Scientist: This site on the HPF/RaiA family ribosome-associated protein from Planctomycetia is a sheet of strands where charged side chains lie among greasy ones. How does a helical minibinder cover the greasy parts while satisfying the charges?

Target: MMWTLKRGRGCAGADLVEHVDRRLHFALARFSARIARVTVFLDDVNGPRGGVDKVCRIVVRLRNGGDVVATVEDVDWVAAVDRATTRIGHSVGREVARTRTVRGGPWDIRGADVGGAAGRR

Starting binder: SEEDERAERELLKIYQKARRERLSLRRVKRMLRRFVRRRGKISPVTMSFIEMMLELYEEFLEELEEEAQ

Predicted structure:
């Protein structure tokens, strides 16, 4: 699964970028067949108040044309990334589940229409 | 914040409409300017979202031009 980094203000070191990559994979790999594009924005938005807000925003474009977005602010880059990747994983999961039709009941032992067959795309 | 979350949802709707209808960049910028004027004050987080949307939309239009060659 490919993803693109867009940077605003602030420095995103190679260690942080590697961390983003690992976290995105963990959060989104199971949905890879449904995902057309992942874009991550890292921006240190400073206000006149002197505070430092690190923003991690993740935009997932689904193959059906929908977009799912998570935005997290934190004082720490790693914390912002951790929370944003966790949130986007849940949001994509909800969107994927919303578009599915549950067939065959809870134990669907027939298996013919099992959605998300072993995470295939 | 809740205000930023509401703003981002509205902006995402604008983005999705623009992609679906393949609106011109000029039209999208006008819609975003109107959005900003209506709210009066935009947080740095929401302004960052607007900038992100414009970058993503410009890339989308470039992709459409390549497909139309």
């Amino acid at each position: 699964m490919m993803w693109t980094l867009k940077r605003g203000r602030g420095c995103a070191g190679a260690d942080l970028v590697e961390h983003v990559d690992r976290r995105l994979h963990f959060a989104l790999a199971r949905f890879s067949a449904r995902i057309a594009r992942v874009t991550v924005f890292l921006d240190d938005v400073n206000g006149p108040r002197g505070g430092v807000d690190k923003v991690c925003r993740i935009v997932v474009r689904l193959r059906n044309g929908g977009d799912v977005v998570a935005t997290v602010e934190d004082v720490d880059w790693v914390a912002a990334v951790d929370r944003a990747t966790t949130r986007i994983g849940h949001s994509v999961g909800r969107e994927v589940a919303r578009t599915r039709t549950v067939r065959g009941g809870p134990w669907d032992i027939r298996g013919a229409d099992v959605g998300g067959a072993a995470g295939r795309r | 914040s809740e205000e930023d979350e509401r703003a981002e949802r509205e902006l995402l709707k604008i983005y999705q409409k623009a992609r679906r209808e393949r609106l011109s960049l000029r039209r999208v910028k006008r819609m975003l300017r109107r959005f900003v004027r209506r709210r009066g004050k935009i947080s740095p987080v929401t302004m960052s979202f607007i900038e992100m949307m414009l970058e993503l939309y410009e890339e989308f239009l470039e992709e459409l031009e390549e497909e139309a060659q």

Colleague: Its first and third helices lie against those strands. All the structures and effects of changes here are computed, not measured.

Scientist: Could V45A with S48V strengthen binding?

Colleague: No, it likely reduces binding. In helix 3, the binder's Val45 rests against the target's Glu73 and makes a backbone hydrogen bond to Arg57, while its Ser48 hydrogen-bonds to Asp43 and Arg57. The mutant has no reliable pose. Lost packing or the lost hydroxyl could be responsible.

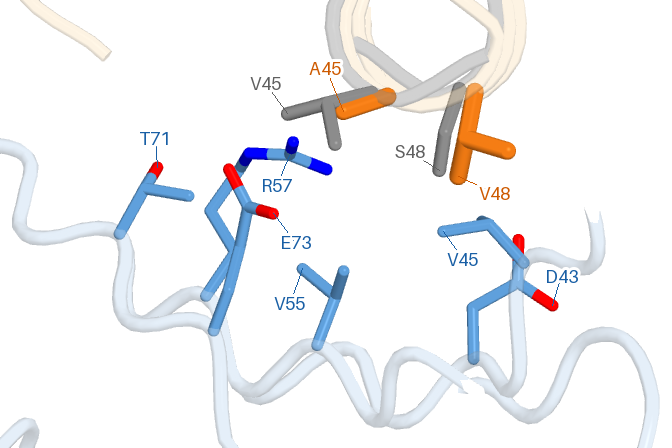
V45A and S48V laid onto the earlier pose near target Asp43, Arg57 and Glu73, with old side chains gray, new ones orange and target residues blue. Dashes in these pictures mark polar contacts in a single prediction; a bond that most other predictions lack is treated as absent in the text.

Scientist: Should D4N go into the affinity-maturation round?

Colleague: It's optional; predicted binding is about the same. The binder's Asp4, in helix 1, sits near the like charge of the target's Glu73, and Asn4 hydrogen-bonds to it instead. That tidier chemistry brings no clear gain, so the baseline keeps Asp4.

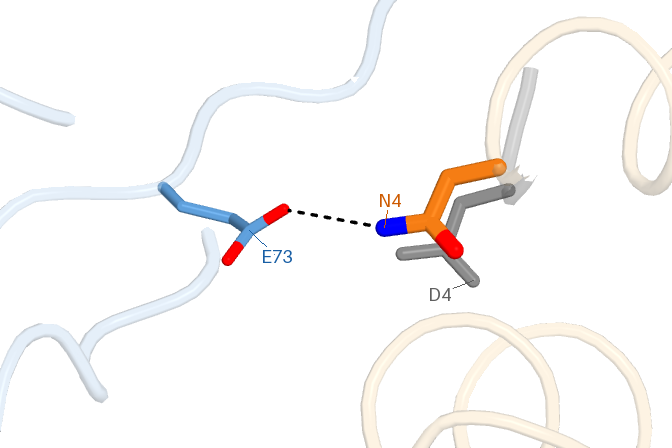
D4N beside target Glu73.

Scientist: Should I prioritize F49L when choosing which binders to make?

Colleague: No, predicted binding falls. The binder's Phe49, in helix 3, lies against the target's Arg57, and with leucine the model finds no convincing arrangement. An aromatic face may suit arginine's flat, charged end better than a branched chain does.

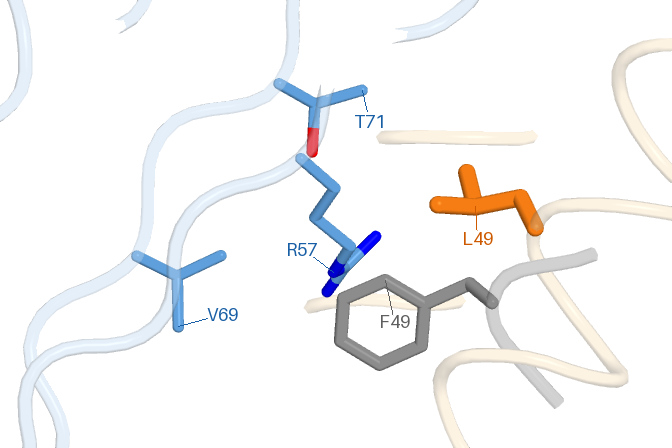
F49L with target Arg57, Val69 and Thr71.

Scientist: Could R19D with E59D improve binding?

Colleague: No, it is expected to weaken it. The binder's Arg19, in helix 1, presses against the target's Arg61 despite their like charges, and its Glu59, in helix 3, forms salt bridges with Lys6 and Arg37. The mutant's placement is uncertain. Asp19 might be repelled by the target's Asp67, or Asp59 might fall short of its partners.

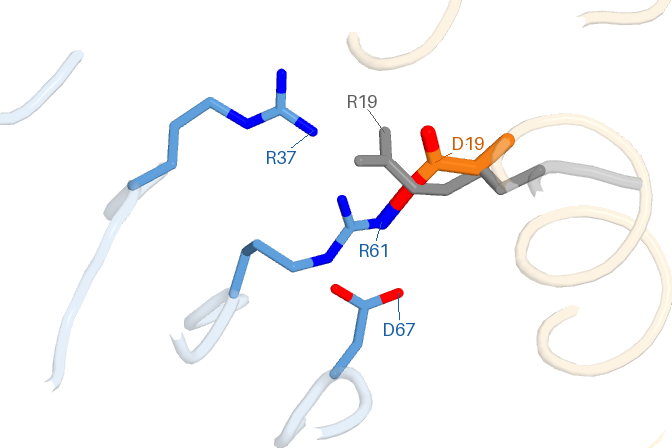
R19D with target Arg37, Arg61 and Asp67.

Scientist: Does S48Y belong in the maturation round?

Colleague: No; it seems to undermine predicted binding. No dependable pose emerges. Tyrosine keeps a hydroxyl, but at the far end of a ring, so it probably cannot replace serine's close hydrogen bonds to the target's Asp43 and Arg57.

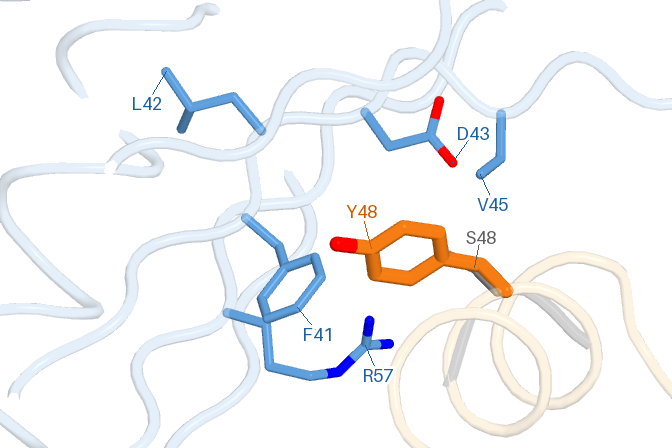
S48Y laid onto the earlier pose near target Phe41, Asp43 and Arg57.

Scientist: Should I prioritize R19W with L56I?

Colleague: No, computed binding drops. The binder's Leu56, in helix 3, nestles against the target's Phe41 and Val59. Isoleucine branches nearer the backbone and may fit there less well, while tryptophan brings bulk beside the target's Arg61. Without a trustworthy pose, I can't apportion blame.

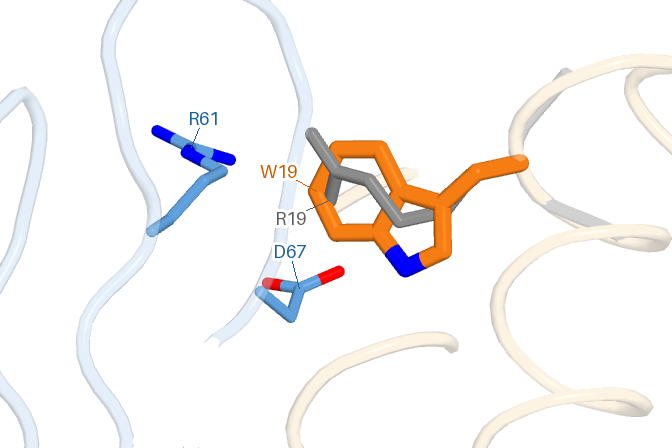
R19W laid onto the earlier pose beside target Arg61 and Asp67.

Scientist: Could F49S boost binding?

Colleague: No, it likely reduces it, and the model can't settle the complex. Serine offers almost none of the surface that phenylalanine lays against the target's Arg57, which fits the idea that the ring matters.

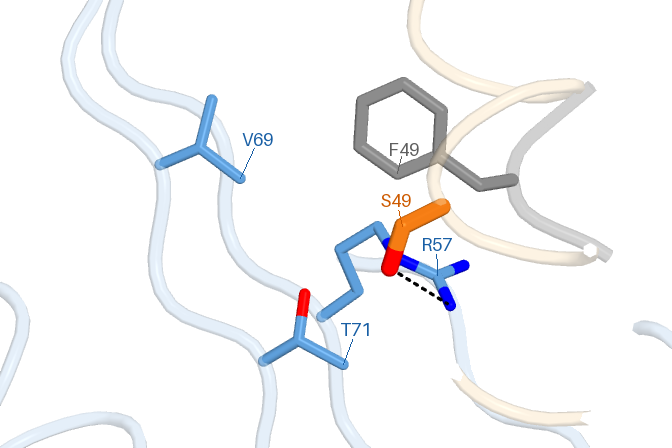
F49S with target Arg57, Val69 and Thr71.

Scientist: Should Q16A with M52W go into the round?

Colleague: No; the prediction is weaker binding. The binder's Gln16, in helix 1, only grazes the target's Gly66 and Asp67, whereas its Met52, in helix 3, fits against Phe41, Arg57 and Val59. The mutant has no credible pose. Rigid tryptophan may crowd that spot, though the alanine could contribute too.

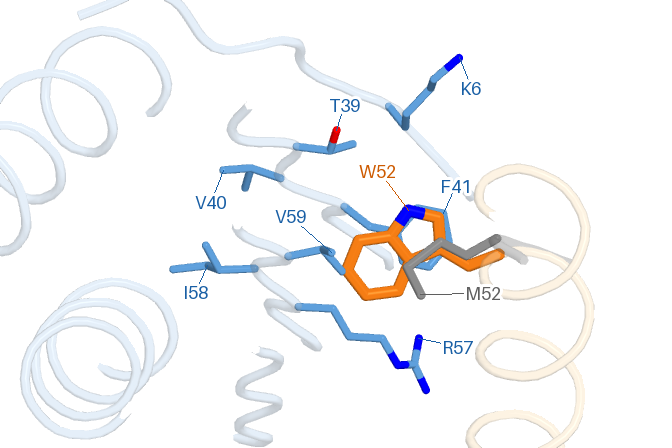
M52W among target Phe41, Arg57 and Val59.

Scientist: Is E8D one to prioritize?

Colleague: No, modelled binding falls. The binder's Glu8, in helix 1, forms a salt bridge with the target's Arg57 and both touches and hydrogen-bonds to Thr71. Aspartate leaves the docking uncertain. It has the same charge but is one carbon shorter, so reach probably matters.

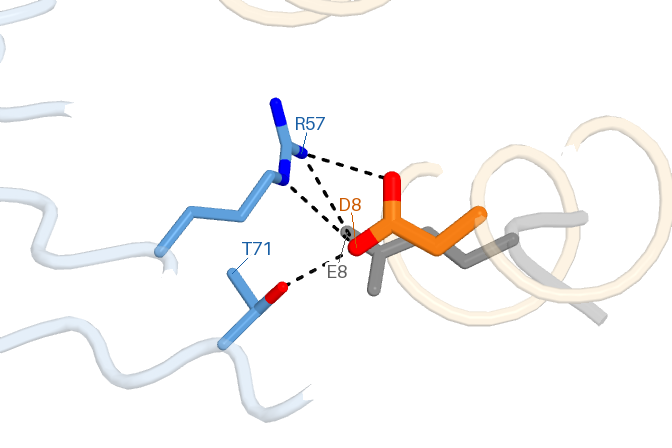
E8D with target Arg57 and Thr71.

Scientist: Could E59V tighten binding?

Colleague: No, it likely loosens it. Valine cannot make glutamate's salt bridges to the target's Lys6 and Arg37, and no firm pose is found. Those positive groups presumably need an acidic partner.

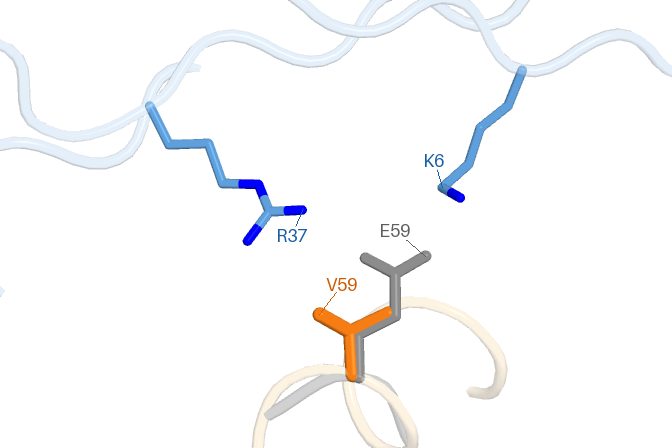
E59V laid onto the earlier pose near target Lys6 and Arg37.

Scientist: Should S48Q with E63Q enter the round?

Colleague: No; expected binding declines. The binder's Glu63, in helix 3, pairs with the target's Arg37, and glutamine removes that charge. At position 48, glutamine may be too long for serine's place by the target's Asp43. The pose is unresolved, and either change could be the cause.

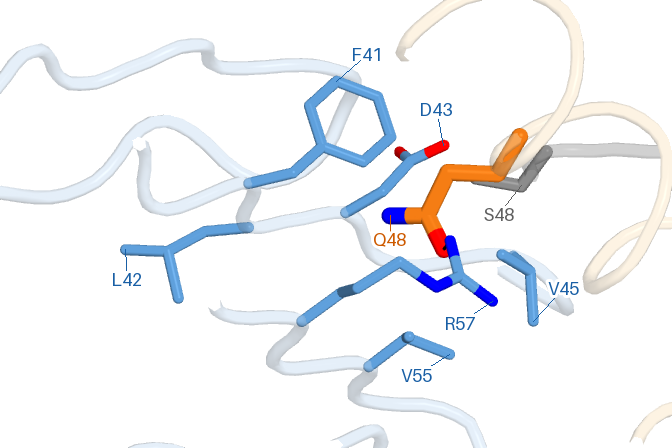
S48Q near target Phe41, Asp43 and Arg57.

Scientist: Should I prioritize D4L with F49Q?

Colleague: No, predicted binding falls, with no reliable arrangement. Leucine removes a like charge near the target's Glu73, and glutamine removes the ring against Arg57. Given the single changes at position 49, I suspect the ring, but this mutant doesn't isolate it.

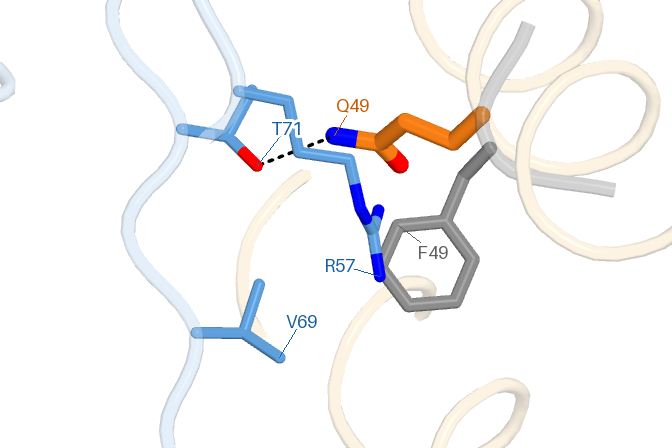
F49Q with target Arg57, Val69 and Thr71.

Scientist: Could R19K boost binding?

Colleague: Yes, it likely boosts binding greatly. Arg19 pressed against the target's Arg61, whereas Lys19 forms a salt bridge with Asp67. The slimmer side chain apparently trades repulsion for attraction, using a positive charge that aspartate and tryptophan lack. This mutant becomes the baseline.

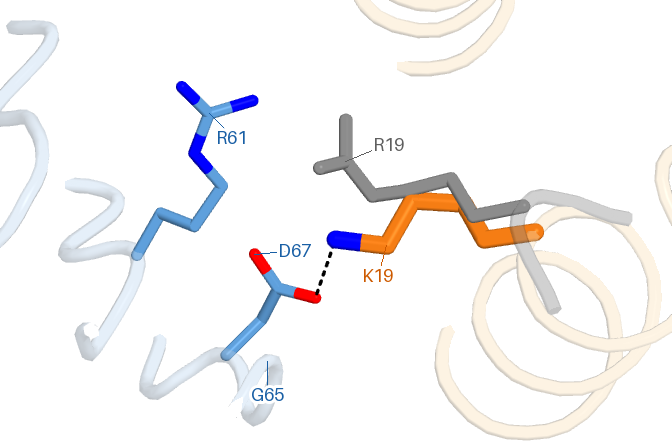
R19K with target Arg61, Gly65 and Asp67.

Scientist: Should Q16E go into the round?

Colleague: No; it seems to undermine predicted binding severely against the new baseline. The binder's Gln16 just brushes the target's Asp67, and glutamate leaves no convincing pose. A negative charge there may repel Asp67 or compete for the binder's Lys19.

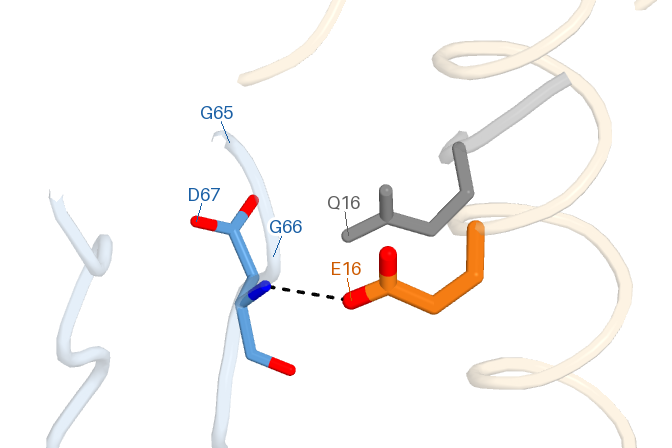
Q16E beside target Gly65, Gly66 and Asp67.

Scientist: Should I prioritize S48W with E63Q?

Colleague: No, computed binding falls sharply. In this baseline, the binder's Glu63 pairs with the target's Arg37 and Arg61, and Ser48 still bonds to Asp43 and Arg57. The mutant can't be placed with confidence. The lost charge, tryptophan's bulk or both could explain it.

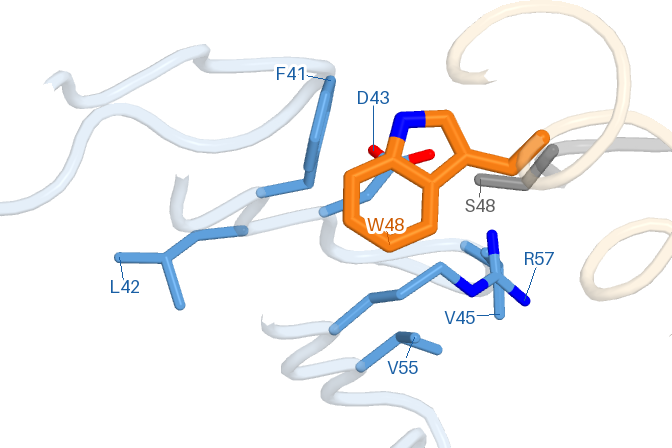
S48W near target Phe41, Asp43 and Arg57.

Scientist: Could M52Q with E55Q strengthen binding?

Colleague: Yes, it likely strengthens it a great deal. Like methionine, the binder's Gln52 rests on the target's Phe41, but it gives up Val59 and now hydrogen-bonds to Arg57. Position 55, also in helix 3, only skims Lys6 and Phe41 before and after. Elsewhere, the binder's Glu8 stops packing against Thr71 but keeps its hydrogen bond. The new bond to Arg57 is a plausible cause, though neither change appears alone. Both join the baseline.

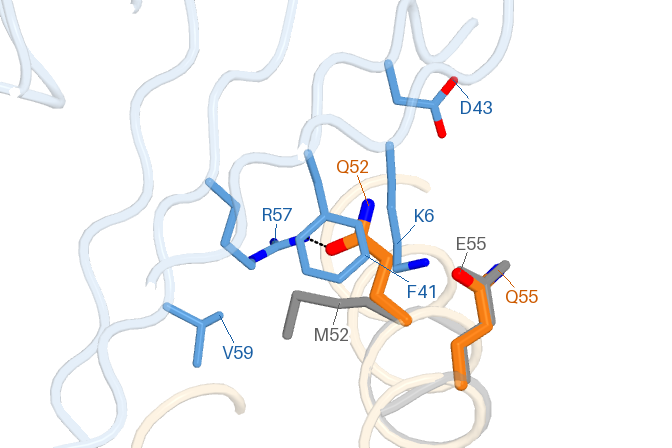
M52Q and E55Q with target Lys6, Phe41, Arg57 and Val59.

Scientist: Which design is best overall?

Colleague: The one carrying R19K, M52Q and E55Q. Its interface is confidently modelled, and its predicted binding far exceeds that of the start.

Final binder: SEEDERAERELLKIYQKAKRERLSLRRVKRMLRRFVRRRGKISPVTMSFIEQMLQLYEEFLEELEEEAQ

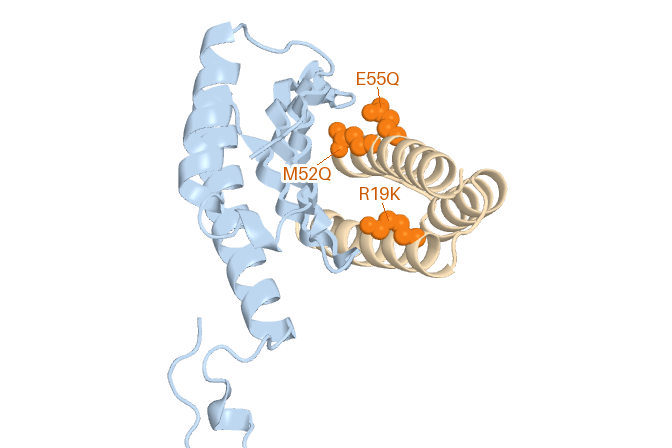
The whole final complex, with the target pale blue, the binder pale orange and side chains that differ from the start as orange spheres.

Scientist: So what does this target want from a binder?

Colleague: The predictions favor surrounding the target's Arg57 with the binder's long, acidic Glu8, aromatic Phe49, polar Gln52 and the backbone of Val45. They favor small Ser48 bonding to the target's Asp43, with Leu56 covering Thr39, Phe41 and Val59. The binder's Leu12 and Tyr15 also pack against the target, though no mutant probes them.

Among the charges, they favor the binder's Lys19 facing Asp67 with neutral Gln16 alongside, Glu59 facing Lys6, and Glu63 facing Arg37 and Arg61. They argue against bulk at binder position 48, losing the ring at 49, shortening Glu8, putting valine at 59 or adding an acid at 16. The support for Val45, Gln52, Gln55, Leu56 and Glu63 is less direct, because those positions change only in pairs.